# Tracing substitutions in a minibinder against PTS sugar transporter subunit IIA

The starting design was a 94-residue minibinder that laid its first helix against PTS sugar transporter subunit IIA from a Spirochaetales bacterium. All structures and binding effects described here were predicted, not measured.

Target sequence: MDITKYLSKECILFIEDTQDRGRVLELLIEAAHRAGKVKDKLRFAEVVAARELIVSTGIGVGVAVPHAKLKTLDSFFIALGIMKKGVDWEAIDGQPVTLVFLIGGPEYNQKEYLHILAQIVQVVKNTDKREKLRNAQTPEEVLSLLSS

Starting binder: DDNYDLEEYLIIFMQVYAIFLFEYYESNDDDDDDDDDHDDDDEEFIKELLIDYTDTFNPLVDKFLKSGNEYAIKLIKKFKKKYKELFEKIEALQ

Co-folded model of the target and the binder:
């Protein structure tokens, strides 16, 4: 399964002016809202924050996978943030995060959520792909890297 | 596709495993008596994935514990300590 079906150009952000985790999430949620993926930004943000407090979504090697599932969402989406400056995400390896995959979708479809997470892992375990994503400069370049 | 570092994979896999454990724990949280038409196949699917991840996780951890790779061993110990409470909650549900 190709994760690019969940990711649109409007939801690929290149973030250079903050190292604050909350601000990064706010920007990604706002992009998802403008793209029609999220209606209630505040509720989505609350669910993401609550989930983060239980188990950190910083999965190491500079990658985070924050997520929220809501009964009011009809489909899954990804919003991708690429940061030049690392953001602390409390990852077990202590590495600051430069790639953030925000995942949103309906609460009732755990299979699809877990498939999306597994596909992100397949991408980010590849050292060359991680480096190329971090150096990407356009949404088109990002989508090309992810679909290869 | 062979282009990954096994140490980096260990790091990613450990944290994703903790996330999967939390998803399993949350799916077993029954503080709400609503007549939920939640699909029983979803719960069985998550349980099967947890078993598969455990079957991958244990040999991978064992390999690094025997390797003399002090950094990996330190991270494994930190991981087990950090999520000890989560694992105990899951065991209590069984």
């Amino acid at each position: 399964m190709d994760i690019t079906k969940y990711l649109s150009k409007e939801c690929i952000l290149f973030i250079e002016d903050t190292q604050d985790r909350g601000r990064v999430l706010e920007l990604l949620i706002e992009a998802a809202h403008r793209a029609g993926k999220v209606k209630d930004k505040l509720r989505f943000a609350e669910v993401v924050a609550a989930r983060e407090l239980i188990v950190s979504t910083g999965i190491g090697v500079g990658v985070a996978v924050p997520h929220a599932k809501l009964k009011t969402l009809d489909s899954f989406f990804i919003a991708l943030g690429i940061m030049k400056k690392g953001v602390d995400w409390e990852a077990i390896d202590g590495q600051p995060v430069t790639l953030v995959f925000l995942i949103g979708g309906p609460e009732y479809n755990q299979k699809e959520y877990l498939h999306i997470l597994a596909q992100i892992v397949q991408v980010v375990k590849n050292t060359d792909k991680r480096e190329k994503l971090r150096n990407a400069q356009t949404p088109e370049e990002v989508l090309s890297l992810l679909s290869s | 596709d062979d282009n990954y570092d096994l140490e980096e994979y260990l790091i990613i896999f450990m944290q994703v495993y903790a996330i999967f454990l939390f998803e399993y724990y949350e799916s077993n949280d029954d503080d709400d008596d609503d007549d939920d038409d939640h699909d029983d196949d979803d719960e069985e699917f998550i349980k099967e994935l947890l078993i598969d991840y455990t079957d991958t996780f244990n040999p991978l951890v064992d390999k690094f514990l025997k390797s003399g790779n002090e950094y990996a061993i330190k991270l494994i110990k930190k991981f087990k300590k950090k999520y000890k409470e989560l694992f105990e909650k899951i065991e209590a549900l069984q």

Along helix 1, binder Ile12, Val16 and Phe20 covered a hydrophobic surface that included target Ile59, Val61, Leu114, Leu117 and Val121. Salt bridges flanked this patch, linking binder Glu8 to target Arg130 and binder Glu23 to target Arg51 and Lys69. Binder helix 3 rested near target Leu114, while helix 4 met the target loops bearing Val55 and Ile92.

Each step altered the baseline, meaning the best binder design up to that point.

## Step 1: Ile12Leu

Ile12Leu, in helix 1, made the design far less likely to bind, by the model. Isoleucine had rested against target Val61, Val121 and Lys125. Leucine exchanged the Val121 contact for target Ile59 and Val124, and binder Tyr4 lost target Lys125. These side chains are isomers, so the site seemed sensitive to where the chain branches.

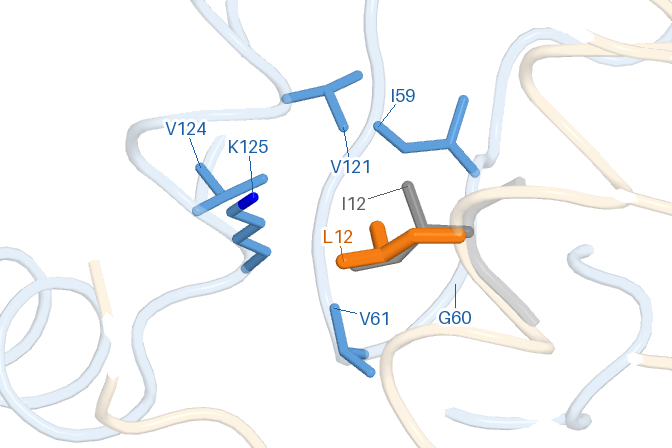
Ile12Leu, with the old side chain gray, the new one orange, and target residues including Val61, Val121 and Lys125 blue. Each close-up shows one of several predicted models, with close polar atoms joined by dashes; the text counts only contacts that most of the models share.

## Step 2: Ala18Thr and Asp41Trp

With Ala18Thr in helix 1 and Asp41Trp in helix 3, predicted binding became much less likely. Binder Ala18 had only grazed target Val55, and binder Asp41 had no consistent partner. The variant could not be placed reliably, so added bulk at either site was only a possible cause.

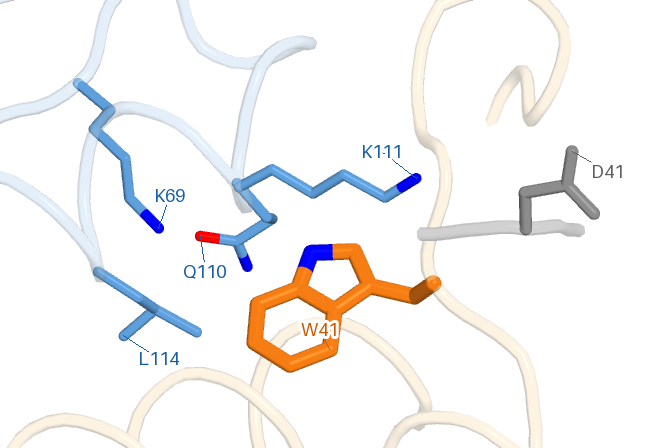
Asp41Trp overlaid on the earlier design's pose, near target Lys69, Gln110, Lys111 and Leu114.

## Step 3: Asn3Glu

Asn3Glu, in the N-terminal loop, left the modelled likelihood of binding about the same and was not kept. A backbone hydrogen bond to target Thr127 disappeared, and the new carboxylate lay near the similarly charged target Asp128. Both changes looked unfavorable, but a loop may have had the freedom to absorb them.

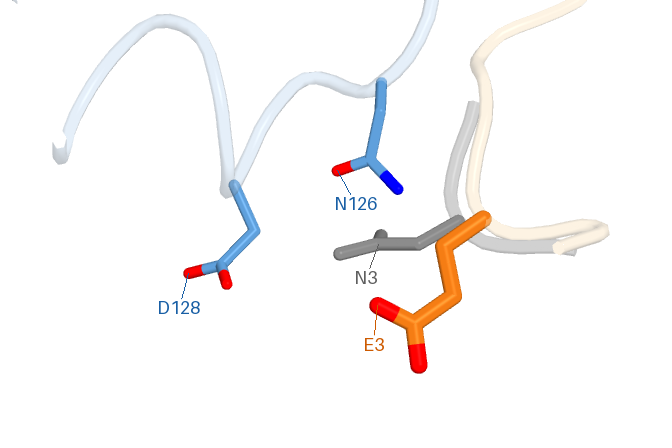
Asn3Glu beside target Asn126 and Asp128.

## Step 4: Glu85Asp

The model judged the design with Glu85Asp, in helix 4, more likely to bind, and it became the baseline. Neither acidic side chain made lasting contact with the target. Binder Glu23 gained packing against target Leu114, but the contacts did not explain how the shorter side chain helped.

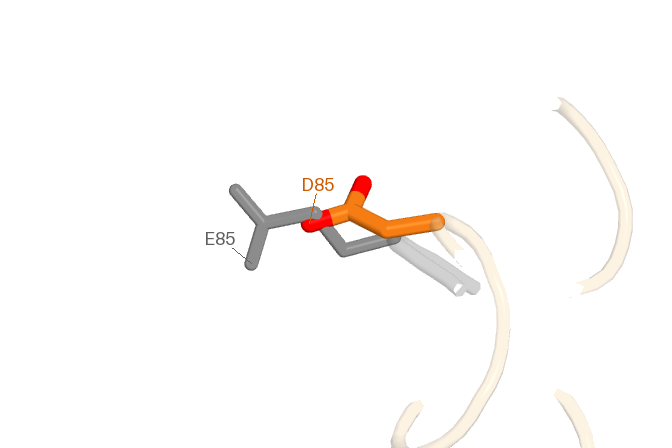
Glu85Asp, with no target residue near enough to draw.

## Step 5: Phe79Tyr

Phe79Tyr, also in helix 4, lowered the predicted chance of binding. Both rings leaned on target Ile92, so the contacts offered no explanation. The added hydroxyl may have been poorly suited to nonpolar surroundings.

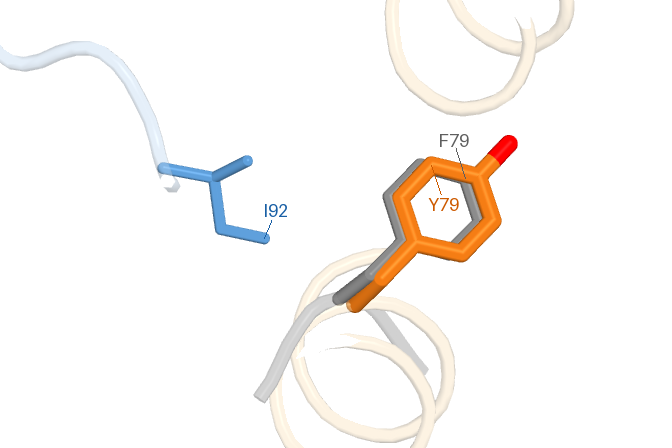
Phe79Tyr next to target Ile92.

## Step 6: Glu26Gln and Leu75Ile

Pairing Glu26Gln in helix 1 with Leu75Ile in helix 4 made binding less likely in the model. Binder position 26 had no persistent partner in either the baseline or the variant. Binder Ile75 kept target Ile92 but lost Asp93. Elsewhere, binder Ile12 lost target Val124, and binder Glu23 lost target Gln110 and Leu114. This step could not separate the two substitutions.

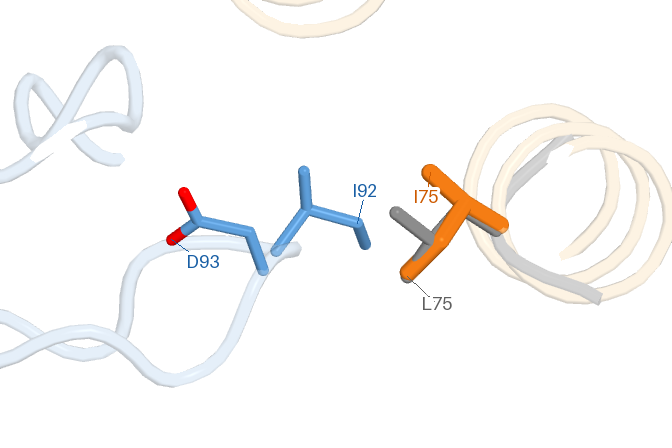
Leu75Ile beside target Ile92 and Asp93.

## Step 7: Val16Ala and Ile19Met

The helix 1 pair Val16Ala and Ile19Met left the design far less likely to bind, by the model. Valine had nestled among target Ile59, Leu117 and Val121, whereas alanine merely brushed Val121. Methionine packed against target Ile59 and Val65, replacing isoleucine's scattered light contacts. Hydrogen bonds from binder Gln15 to target Ser56 and from binder Glu23 to target Gln110 also vanished. An underfilled hydrophobic patch was plausible, though methionine may have contributed.

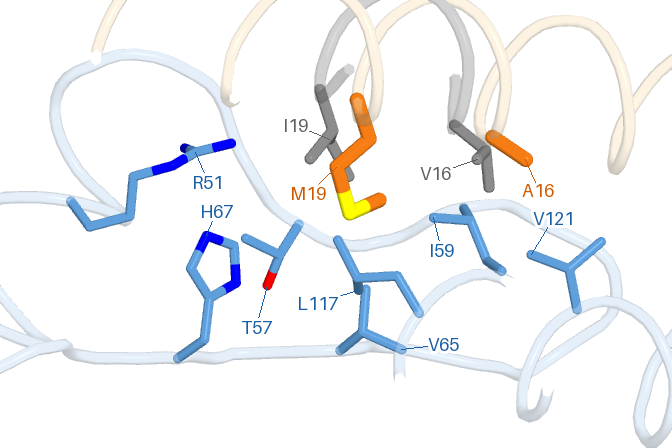
Val16Ala and Ile19Met among target residues including Ile59, Val65, Leu117 and Val121.

## Step 8: Glu23Leu and Phe79Thr

The computed likelihood of binding fell sharply with Glu23Leu in helix 1 and Phe79Thr in helix 4. Glutamate had formed salt bridges with target Arg51 and Lys69 and hydrogen bonds with target His67 and Gln110, none of which a leucine side chain can supply. Threonine removed the ring that had met target Ile92. No dependable pose emerged, and either loss could have mattered.

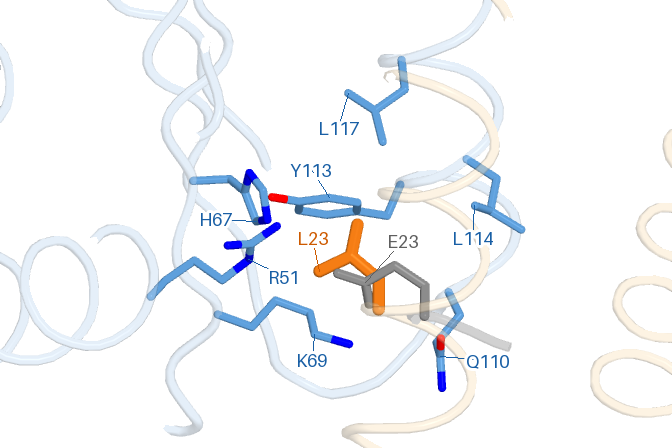
Glu23Leu with target residues including Arg51, His67, Lys69 and Gln110.

## Step 9: Asn3Leu and Tyr4Phe

Asn3Leu and Tyr4Phe, in the N-terminal loop, gave a design predicted to be less likely to bind. Leucine kept the backbone hydrogen bond to target Thr127 and added packing against target Asp128, while phenylalanine retained target Lys125. Farther away, binder Val16 lost target Leu117. The local contacts did not account for the decline.

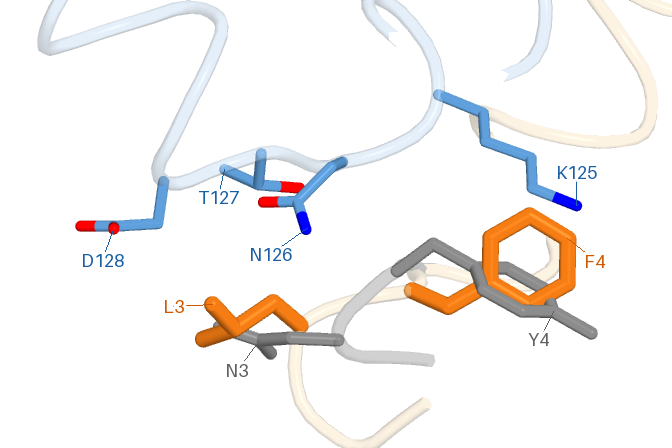
Asn3Leu and Tyr4Phe alongside target Lys125, Asn126, Thr127 and Asp128.

## Step 10: Ile11His and Tyr83Trp

By the model, Ile11His in helix 1 with Tyr83Trp in helix 4 made binding far less likely. Isoleucine had lain against target Asp93, and tyrosine against target Val55. The variant's placement was uncertain, leaving open whether the polar imidazole, the larger indole or both fitted badly.

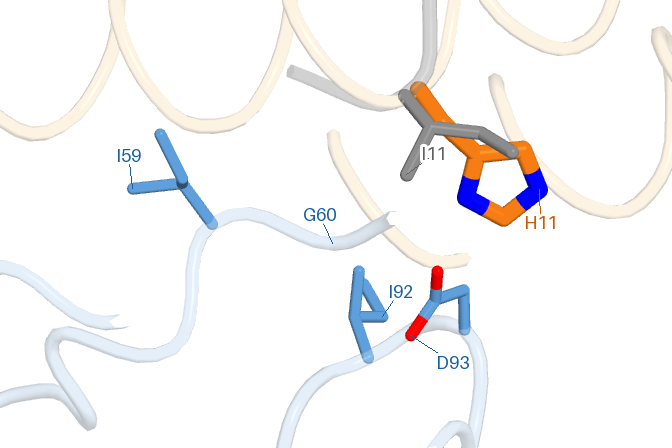
Ile11His near target Ile59, Gly60, Ile92 and Asp93.

## Step 11: Glu8Asp and Tyr83Leu

Glu8Asp in helix 1 and Tyr83Leu in helix 4 greatly reduced the predicted chance of binding. The shorter acid kept target Val61 and the salt bridge to target Arg130, but lost the hydrogen bond to target Thr127. Binder Leu83 and Phe22 both lost touch with target Val55, and binder Gln15 switched its hydrogen bond from the backbone of target Ser56 to Gly58. A salt bridge gained between binder Glu26 and target Lys69 apparently could not compensate.

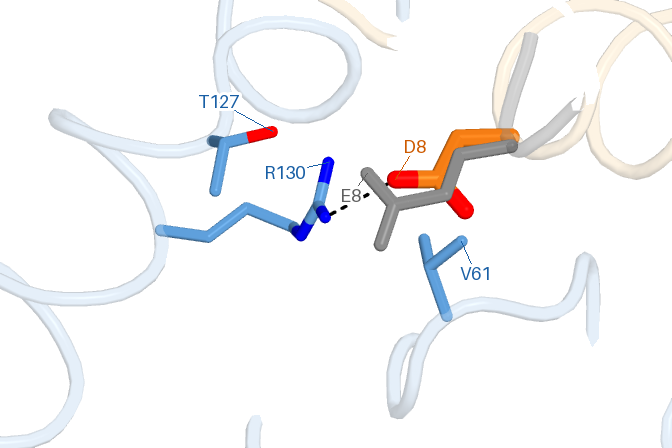
Glu8Asp with target Val61, Thr127 and Arg130.

## Step 12: Glu23Asn

Glu23Asn, in helix 1, made the design less likely to bind in the model. Asparagine still hydrogen-bonded to target His67 and touched target Tyr113, but lost the salt bridges and the contacts with target Gln110 and Leu114. This isolated change suggested that glutamate's charge and reach suited this basic part of the target.

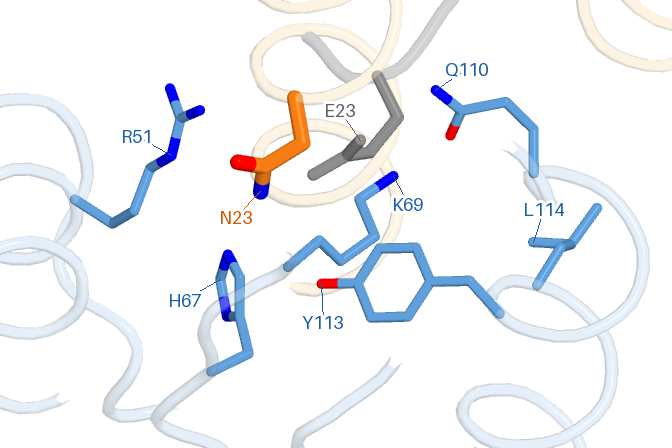
Glu23Asn facing target residues including Arg51, His67, Lys69 and Tyr113.

## Step 13: Val16Phe and Glu23Ala

Binding was predicted to be less likely with Val16Phe and Glu23Ala, both in helix 1. Phenylalanine kept valine's partners and also reached target Val65, Ile120 and Val124. Alanine retained only target Tyr113 and a backbone hydrogen bond to target Gln110. Binder Lys82 gained contacts around target Ser56, while binder Ile12 lost target Val121. The missing charge may have outweighed the extra packing, or the ring may have crowded its neighbors.

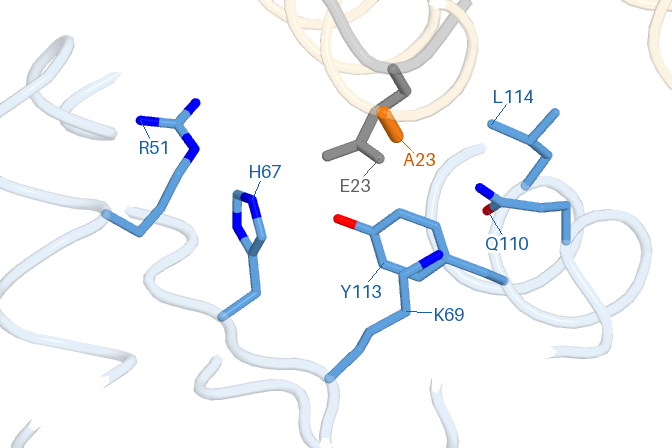
Glu23Ala amid target residues including Arg51, Lys69, Gln110 and Tyr113.

## Step 14: Leu75Ile

On its own, Leu75Ile in helix 4 reduced the modelled likelihood of binding. As in step 6, contact with target Ile92 survived and contact with target Asp93 did not. This substitution was therefore enough to cause a decline without Glu26Gln, perhaps because leucine carries its bulk farther from the backbone.

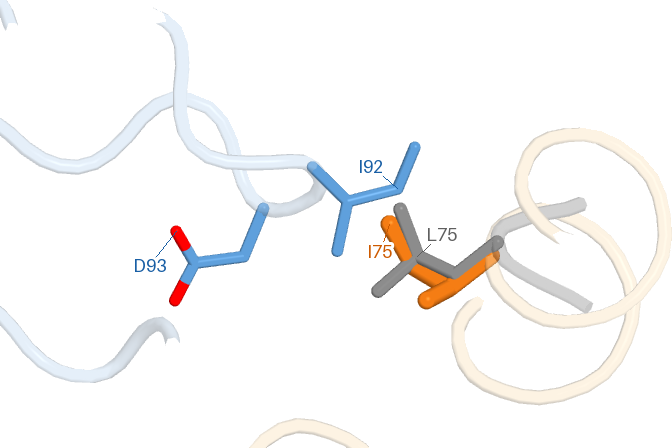
Leu75Ile with target Ile92 and Asp93.

## Step 15: Ile11Glu

With Ile11Glu in helix 1, the design was much less likely to bind, by the model. No trustworthy pose was found, but a carboxylate replacing isoleucine beside target Asp93 could be repelled. Together with the histidine variant in step 10, this suggested a preference for a nonpolar side chain here.

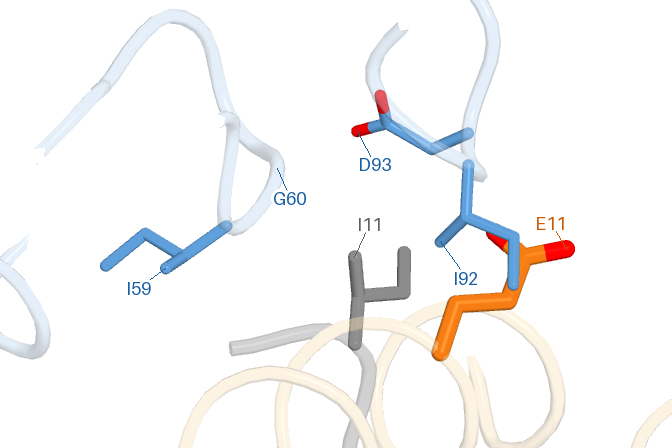
Ile11Glu near target Ile59, Gly60, Ile92 and Asp93.

## Step 16: Phe22Asn and Ile46Leu

Phe22Asn in helix 1 and Ile46Leu in helix 3 made predicted binding more likely, and both were kept. Phenylalanine had touched target Arg51, Ile54 and Val55, of which asparagine retained only Val55. Leucine just skimmed target Gln110 and Leu114, where isoleucine had packed, and binder Glu23 lost target Leu114. These thinner contacts did not explain the gain, and neither substitution could be credited alone.

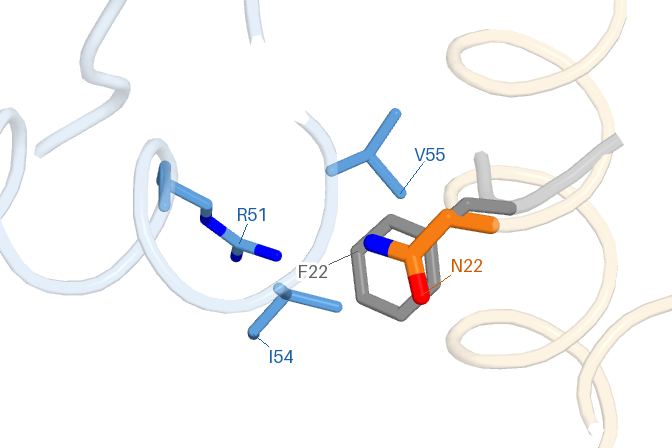
Phe22Asn beside target Arg51, Ile54 and Val55.

## The design with Phe22Asn, Ile46Leu and Glu85Asp

The best design carried these three substitutions. By the model, it was far more likely to bind than the starting design, and its interface was predicted with confidence.

Final binder: DDNYDLEEYLIIFMQVYAIFLNEYYESNDDDDDDDDDHDDDDEEFLKELLIDYTDTFNPLVDKFLKSGNEYAIKLIKKFKKKYKDLFEKIEALQ

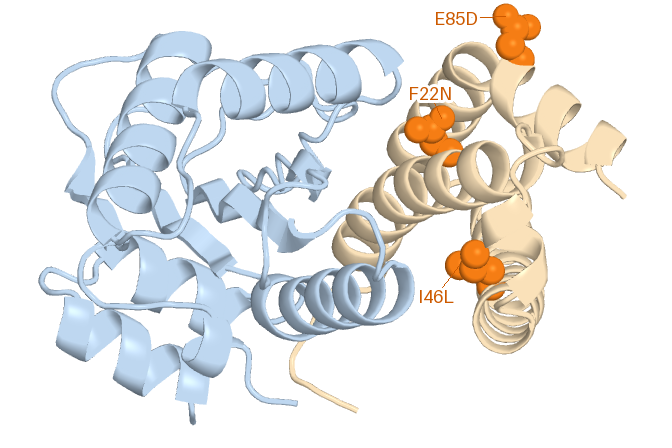
The final complex, with the target pale blue, the binder pale orange, and the Phe22Asn, Ile46Leu and Glu85Asp side chains as orange spheres.

## What this target wants from a binder

The predictions favored a closely fitted hydrophobic face on helix 1: binder Ile11 beside target Asp93, binder Ile12 against target Val61 and Val121, and binder Val16 among target Ile59, Leu117 and Val121. Long acidic side chains flanked it, with binder Glu23 reaching target Lys69 and Gln110, and binder Glu8 reaching target Thr127 and Arg130. On helix 4, they favored binder Leu75 against target Ile92 and Asp93, phenylalanine at position 79, and binder Tyr83 against target Val55. The evidence for binder positions 8, 16 and 83 came only from paired substitutions.

The model also preferred binder Asp85, and Asn22 together with Leu46, for reasons the contacts left unclear. It disfavored polar side chains at binder position 11, loss of the charge at 23, and even swaps between leucine and isoleucine at 12 and 75.